User: The target is an excisionase-family DNA binding domain from Desulfovibrio: MKERLNWREACEVLGCSKSTLYRLVANGQLRAFGVGSRGRWYSRTECERFVLDRCGMAVAPLAKAGASG

The starting binder is a nanobody: QVQLQESGGGLVQPGGSLRLSCAASGSTSGIVAVGWYRQVPGKERELVATIFSSGSTVFADSARGRFTISRGNAKNTVYLQMNNLKPEDTAVYYCWSATGGYSGDVTWGQGTQVTVSS

Predicted starting complex, target first:
């Protein structure tokens, strides 16, 4: 699986619209990478982690439950 | 609403194999991830394996190299293949599914017991 996603691929991973993707980036909940709009990409690893974190799963390095571990 | 039905648990000797199944039904459109976690009494839940709708997989370190996760042809069933099982793999295994969107929902299965013992 490729790590660098365009906006369509990121939306597929997140199960969301383009506008929702952009809102997540604007809110600091997800990062966009690259120079300019044509070079913009999203991390598959970050998108997948966002899904897992939202689902209430303890992700050891980033969740409070993982910190207490 | 999504319903999850787990199966395939049981008693197995160390070094043995088991295959767990998780069948999803109901409103399954919008599911972006299905996975497994396990619960050992007195410990926090451990996320074991996840498969995303894209086919991407993520595993806990404890499962790396021994477990695989896959989707059936109809994509409403997810399998966890567990090989080279060890006594420390003894736990209740729960299937879970997650929908997408800004505020997705998580559904949990009822759990299936896996016991690895001589």

Where do they meet?

Expert: The nanobody covers a helical surface around target E48, V51, L52 and C55, plus M57 in the adjoining loop. Numbering is sequential along each chain, not an antibody scheme. Every structure and binding outcome here is predicted rather than measured.

User: The first trial is F to Y at position 52 in CDR2, where the ring rests against target E48, V51 and L52. Does the binder stick better?

Expert: No, predicted binding is worse. The variant has no reliable placement; the added hydroxyl may suit this largely nonpolar patch poorly.

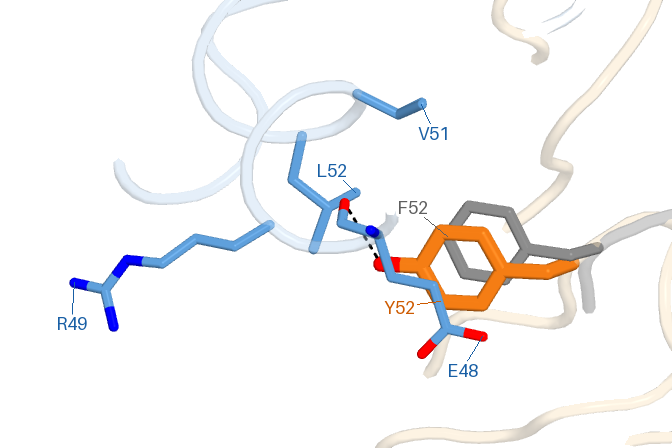
F to Y at position 52, with the old side chain gray, the new one orange and target E48, V51 and L52 blue. These views use one predicted model apiece and draw its polar contacts as dashes; only those that persist from model to model count as bonds in the text.

User: Categorise this combination as affinity-enhancing, reducing or neutral: F to N at position 52, S to R at 53 and Y to D at 102. Binder S53 grazes target E12, while Y102 in CDR3 lies against target T20, R23 and L24 and hydrogen-bonds to N27 and Q29.

Expert: Strongly affinity-reducing, by prediction. No convincing complex emerges. Losing two aromatic rings probably costs packing, but the substitutions cannot be judged separately.

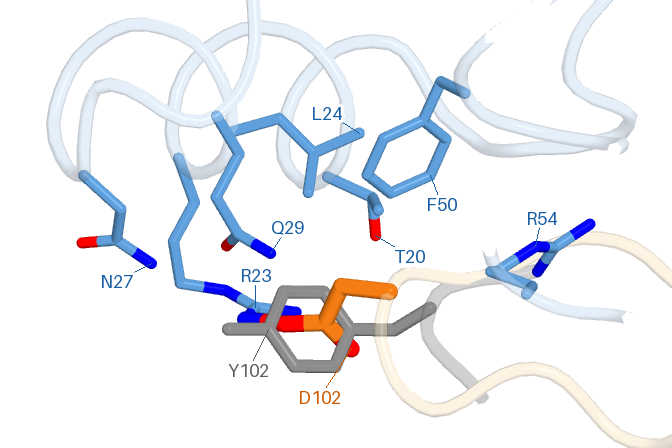
Y to D at position 102, near target T20, R23, L24, N27 and Q29.

User: Explain how binding changes with S to T at position 54, S to G at 56 and G to L at 101. Binder S54 hydrogen-bonds to target R44, S56 touches target M1 and hydrogen-bonds to E48, and G101 pairs its backbone with target L14 and G15.

Expert: The set boosts predicted binding and becomes the working design. The binder shifts: T54 keeps its hydrogen bond and adds target E12 and V13, G56 only brushes E48, and L101 meets target L14, F50 and V51, with a backbone hydrogen bond to C55. Burying leucine plausibly helps, though its share is not isolated.

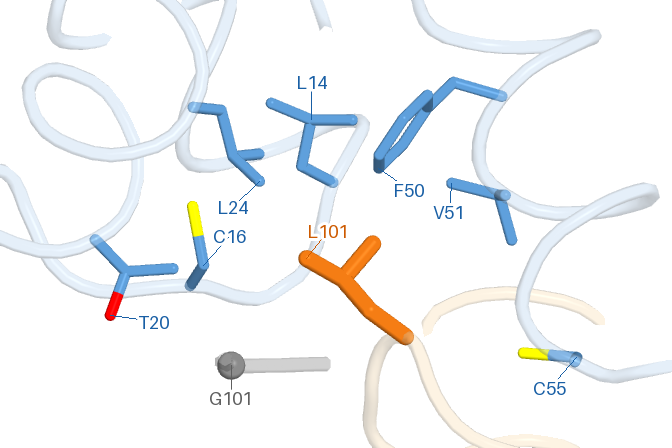
G to L at position 101, near target L14, F50, V51 and C55, with the old binder overlaid on the new pose.

User: Tag G to N at position 56 as better, worse or tie. The glycine lightly touches target E48.

Expert: Worse, in the prediction. N56 gains a hydrogen bond to target E48, but contacts rearrange elsewhere, with binder T54 leaving target E12 and binder Y37 leaving M57. Accommodating the side chain may cost more than the bond returns.

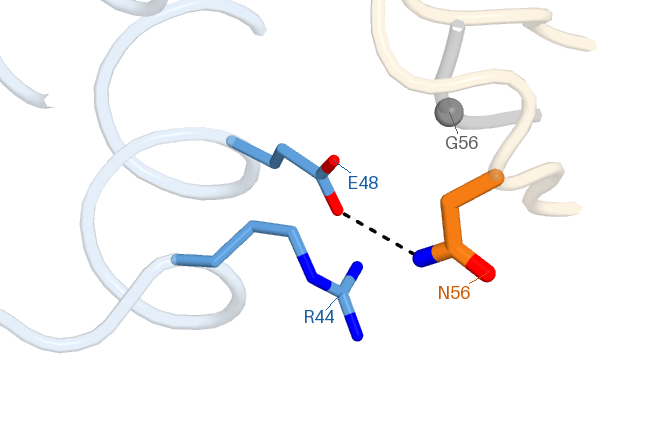
G to N at position 56, beside target R44 and E48.

User: In CDR3, V106 sits against target C55 and M57. Does V to S at position 106 outperform the working design?

Expert: No, they are predicted to perform alike, so valine stays. Serine only skims target C55 and A58 in a shifted pose, and the contacts do not explain why the lost packing is tolerated.

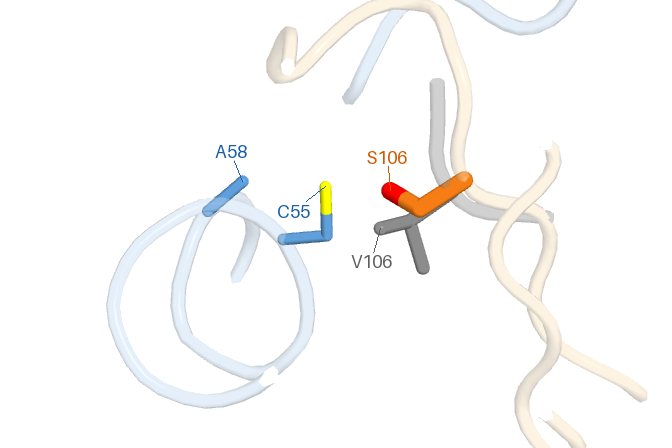
V to S at position 106, near target C55 and A58, with the old binder overlaid on the new pose.

User: Binder Y102 now just grazes target R23, R54 and C55. Does Y to Q at position 102 improve binding?

Expert: No, predicted binding stays roughly where it is, and tyrosine remains. Glutamine brushes target G15. Neither side chain seems to contribute much in this design.

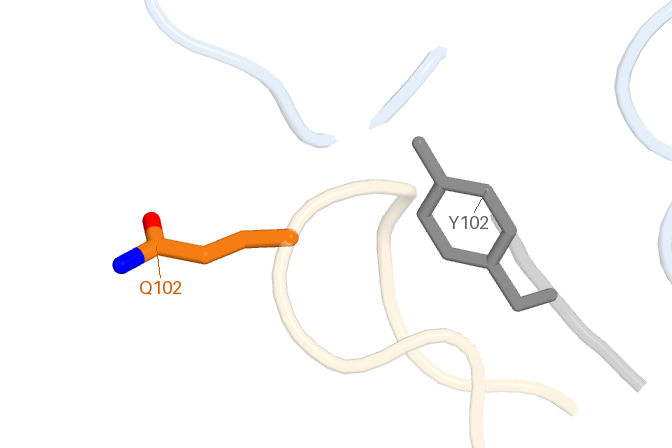
Y to Q at position 102, with the old binder overlaid on the new pose and no target residue close enough to draw.

User: Categorise F to A at position 52, T to I at 54 and Y to V at 102. Binder F52 covers target E48, V51 and L52, T54 contacts target E12, V13 and R44, and Y102 is peripheral.

Expert: Sharply affinity-reducing, as modelled, with no dependable pose. Removing both the phenyl ring and threonine's hydrogen-bonding hydroxyl may undo CDR2's grip.

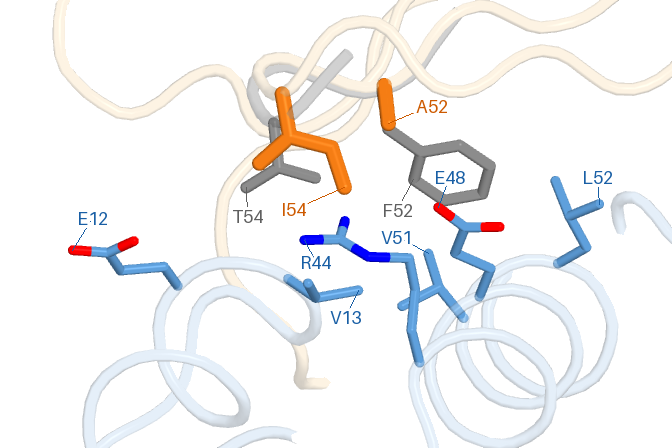
T to I at position 54 and F to A at 52, overlaid on the earlier pose near target E12, V13, R44, V51 and L52.

User: What about G to Y at position 56, V to T at 58 and G to N at 100? Binder V58 leans on target L52; the glycines graze target E48 and target G15, V51 and C55, respectively.

Expert: They erode predicted binding severely, leaving the binder's placement uncertain. Crowding at either glycine site, or a polar group beside target L52, could be responsible.

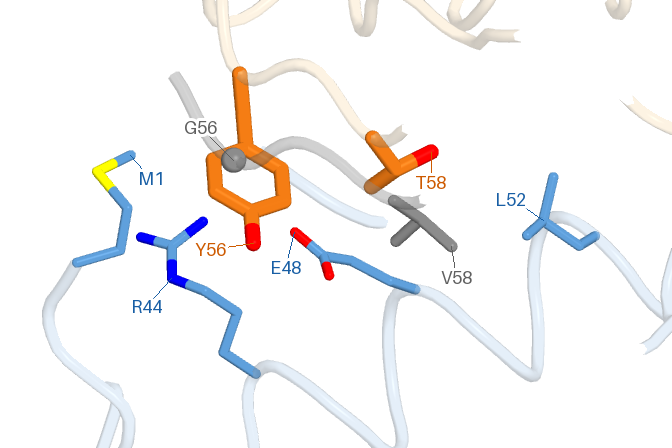
G to Y at position 56 and V to T at 58, near target M1, R44, E48 and L52.

User: Tag G to L at position 56 alone, again replacing the glycine beside target E48.

Expert: Far worse, computationally. No trustworthy pose results, which suggests that this part of CDR2 needs glycine's small size or backbone freedom.

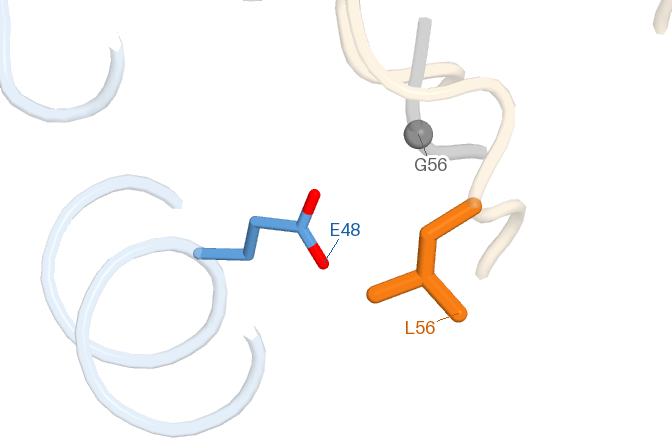
G to L at position 56, beside target E48.

User: Does G to Y at position 100 outperform the working design? This CDR3 glycine makes glancing contact with target G15, V51 and C55.

Expert: No, it is predicted to underperform. Tyrosine settles against target G15 while binder V32 loses that contact, so the ring may merely displace an existing interaction.

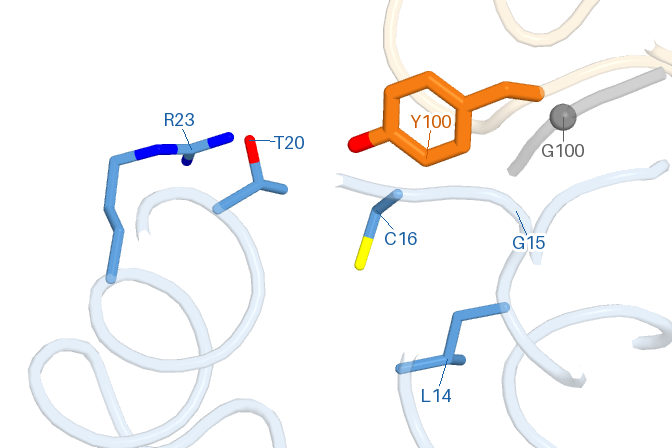
G to Y at position 100, near target L14, G15 and C16.

User: In CDR1, V32 rests on target G15. Does V to I at position 32 make the binder stick better?

Expert: Yes, it improves predicted binding and joins the working design. Isoleucine reaches both target G15 and V51, its extra carbon probably extending the nonpolar packing. The pose shifts, bringing binder S103 and V106 onto target A58, although T54 loses its hydrogen bond to target R44.

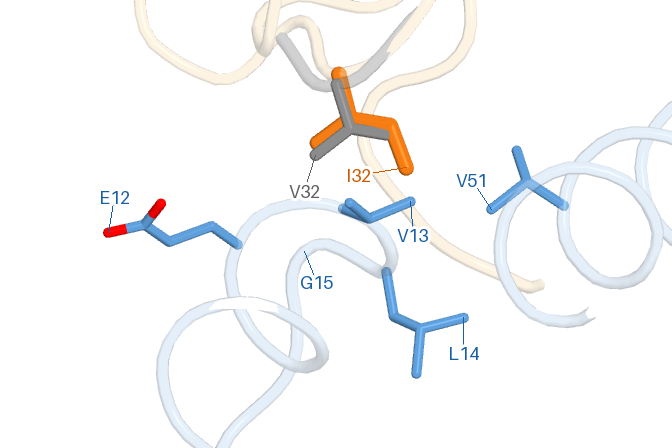
V to I at position 32, near target V13, G15 and V51.

User: Categorise S to T at position 103, where the CDR3 serine lies against target A58.

Expert: Affinity-enhancing by prediction, and carried forward. Threonine contacts target C55 as the pose adjusts. Binder Y37 and W96 pick up target M57, and binder Y102 reaches target R54. The added methyl may help seat the whole loop.

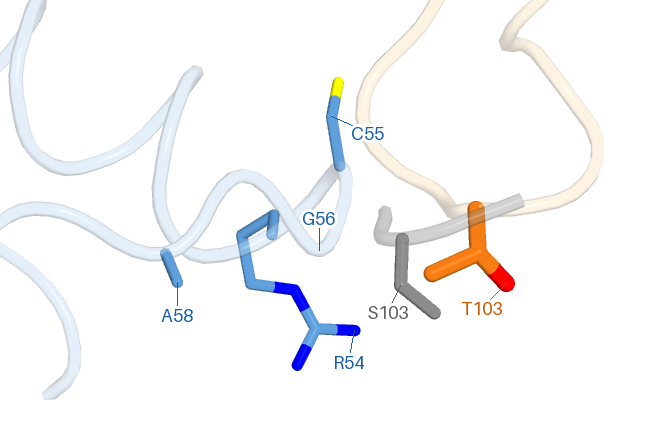
S to T at position 103, near target R54, C55 and A58.

User: Explain what V to S at position 106 does in this working design, where valine still covers target C55 and M57.

Expert: It erodes predicted binding. Serine hydrogen-bonds to the backbone of target C55, but the binder moves, and its W96, Y102 and T103 lose target M57, R54 and C55, respectively. A previously neutral substitution apparently becomes costly once neighbouring contacts depend on the valine.

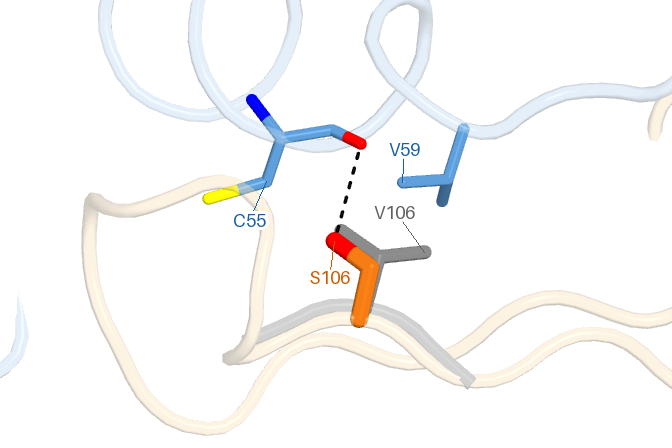
V to S at position 106, near target C55 and V59, with the old binder overlaid on the new pose.

User: Tag G to N at position 100 by itself. The glycine now only brushes target C55.

Expert: Much worse, as computed. Asparagine finds no lasting partner, and in the altered pose binder Y37 and V106 lose target M57 while T103 loses target C55. Since tyrosine also does poorly here, glycine may permit a loop shape that side chains disturb.

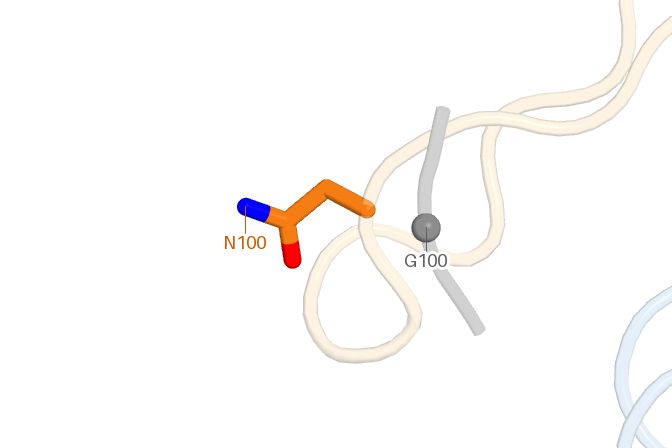
G to N at position 100, with no target residue close enough to draw.

User: W96 in CDR3 spans target L52 and M57. Does W to M at position 96 outperform the working design?

Expert: No, it underperforms in the prediction. Methionine contacts target C55 instead, and binder V106 and W108 come away from target M57. The broad, rigid ring probably supports this cluster better than a flexible chain can.

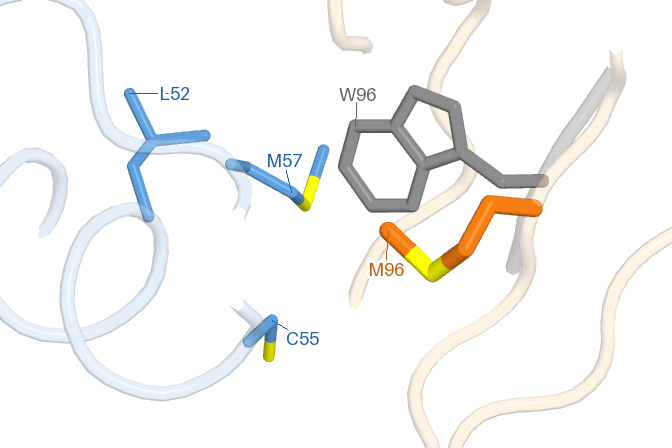
W to M at position 96, near target L52, C55 and M57.

User: Binder G56 now skims target M1, R44 and E48. Does G to N at position 56 improve binding in this setting?

Expert: No, it makes predicted binding much worse. Asparagine touches target M1 and again hydrogen-bonds to E48, but the pose moves, separating binder Y102 from target R54 and binder V106 from target M57. The local gain seems to come at CDR3's expense.

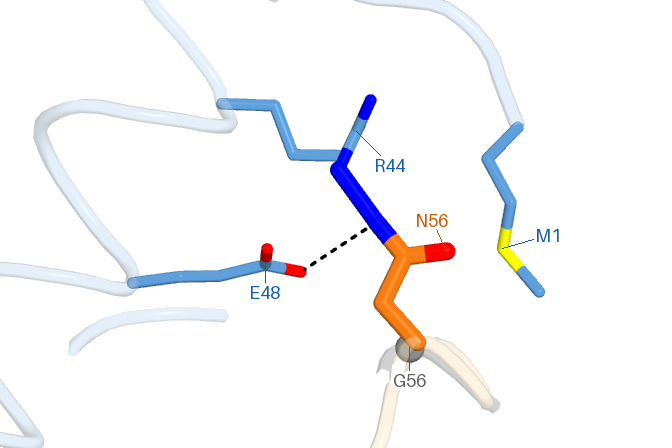
G to N at position 56, near target M1, R44 and E48, with the old binder overlaid on the new pose.

User: Categorise I to Q at position 32, where isoleucine presses against target V51.

Expert: Heavily affinity-reducing, according to the prediction, with no credible binding pose. A polar amide is probably a poor partner for that valine.

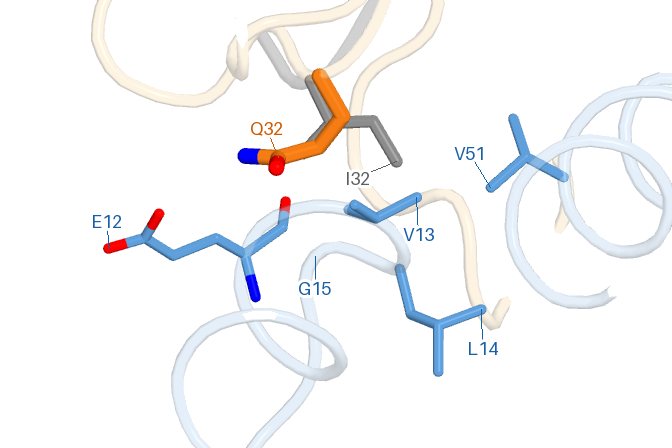
I to Q at position 32, near target V13, G15 and V51.

User: Explain the effect of I to S at position 32, G to D at 100 and L to D at 101. Binder I32 meets target V51, G100 grazes target C55, and L101 nestles among target L14, F50 and V51.

Expert: Together they greatly erode predicted binding, and the complex is not confidently placed. Losing two hydrophobic side chains and bringing charges to a nonpolar patch is a likely cause, though no single substitution can be blamed.

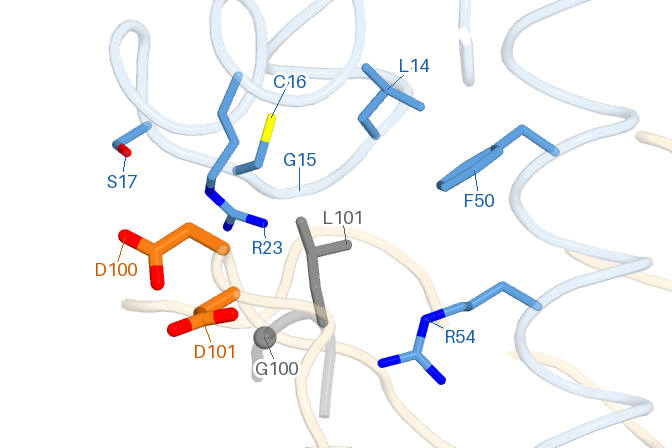
L to D at position 101 and G to D at 100, near target L14, G15, F50 and R54.

User: Which design is best overall?

Expert: The working design carrying I32, T54, G56, L101 and T103 is predicted to bind far better than the start, with moderate confidence in its interface: QVQLQESGGGLVQPGGSLRLSCAASGSTSGIIAVGWYRQVPGKERELVATIFSTGGTVFADSARGRFTISRGNAKNTVYLQMNNLKPEDTAVYYCWSATGLYTGDVTWGQGTQVTVSS

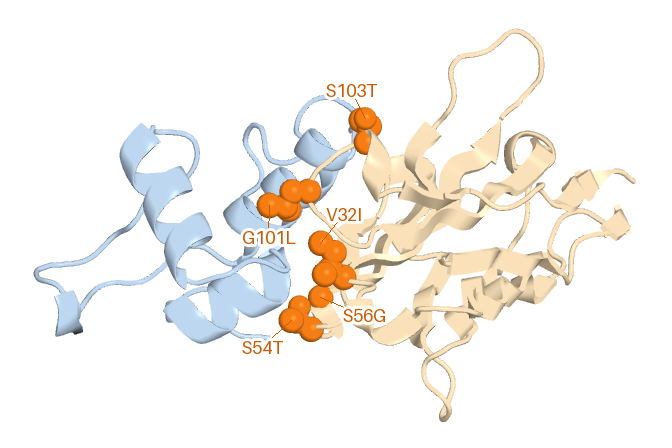
The whole final complex, with the target pale blue, the binder pale orange and side chains that differ from the start as orange spheres.

User: What does this target want from a binder?

Expert: The predictions favor nonpolar coverage of two neighbouring patches. Around target L14, F50, V51 and L52, that means the binder's phenylalanine at 52 and aliphatic side chains at 32, 58 and 101, though the evidence for the last two comes from contacts and combined substitutions. Around target C55 and M57, it means tryptophan at 96, threonine at 103 and valine at 106, supported by framework Y37 and W108. Binder T54 extends the interface to target E12 and V13.

They also favor keeping glycine at binder positions 56 and 100, and avoiding polar replacements at 32 and 52, even a single added hydroxyl on the ring. A new hydrogen bond is not expected to pay when it comes with lost packing elsewhere.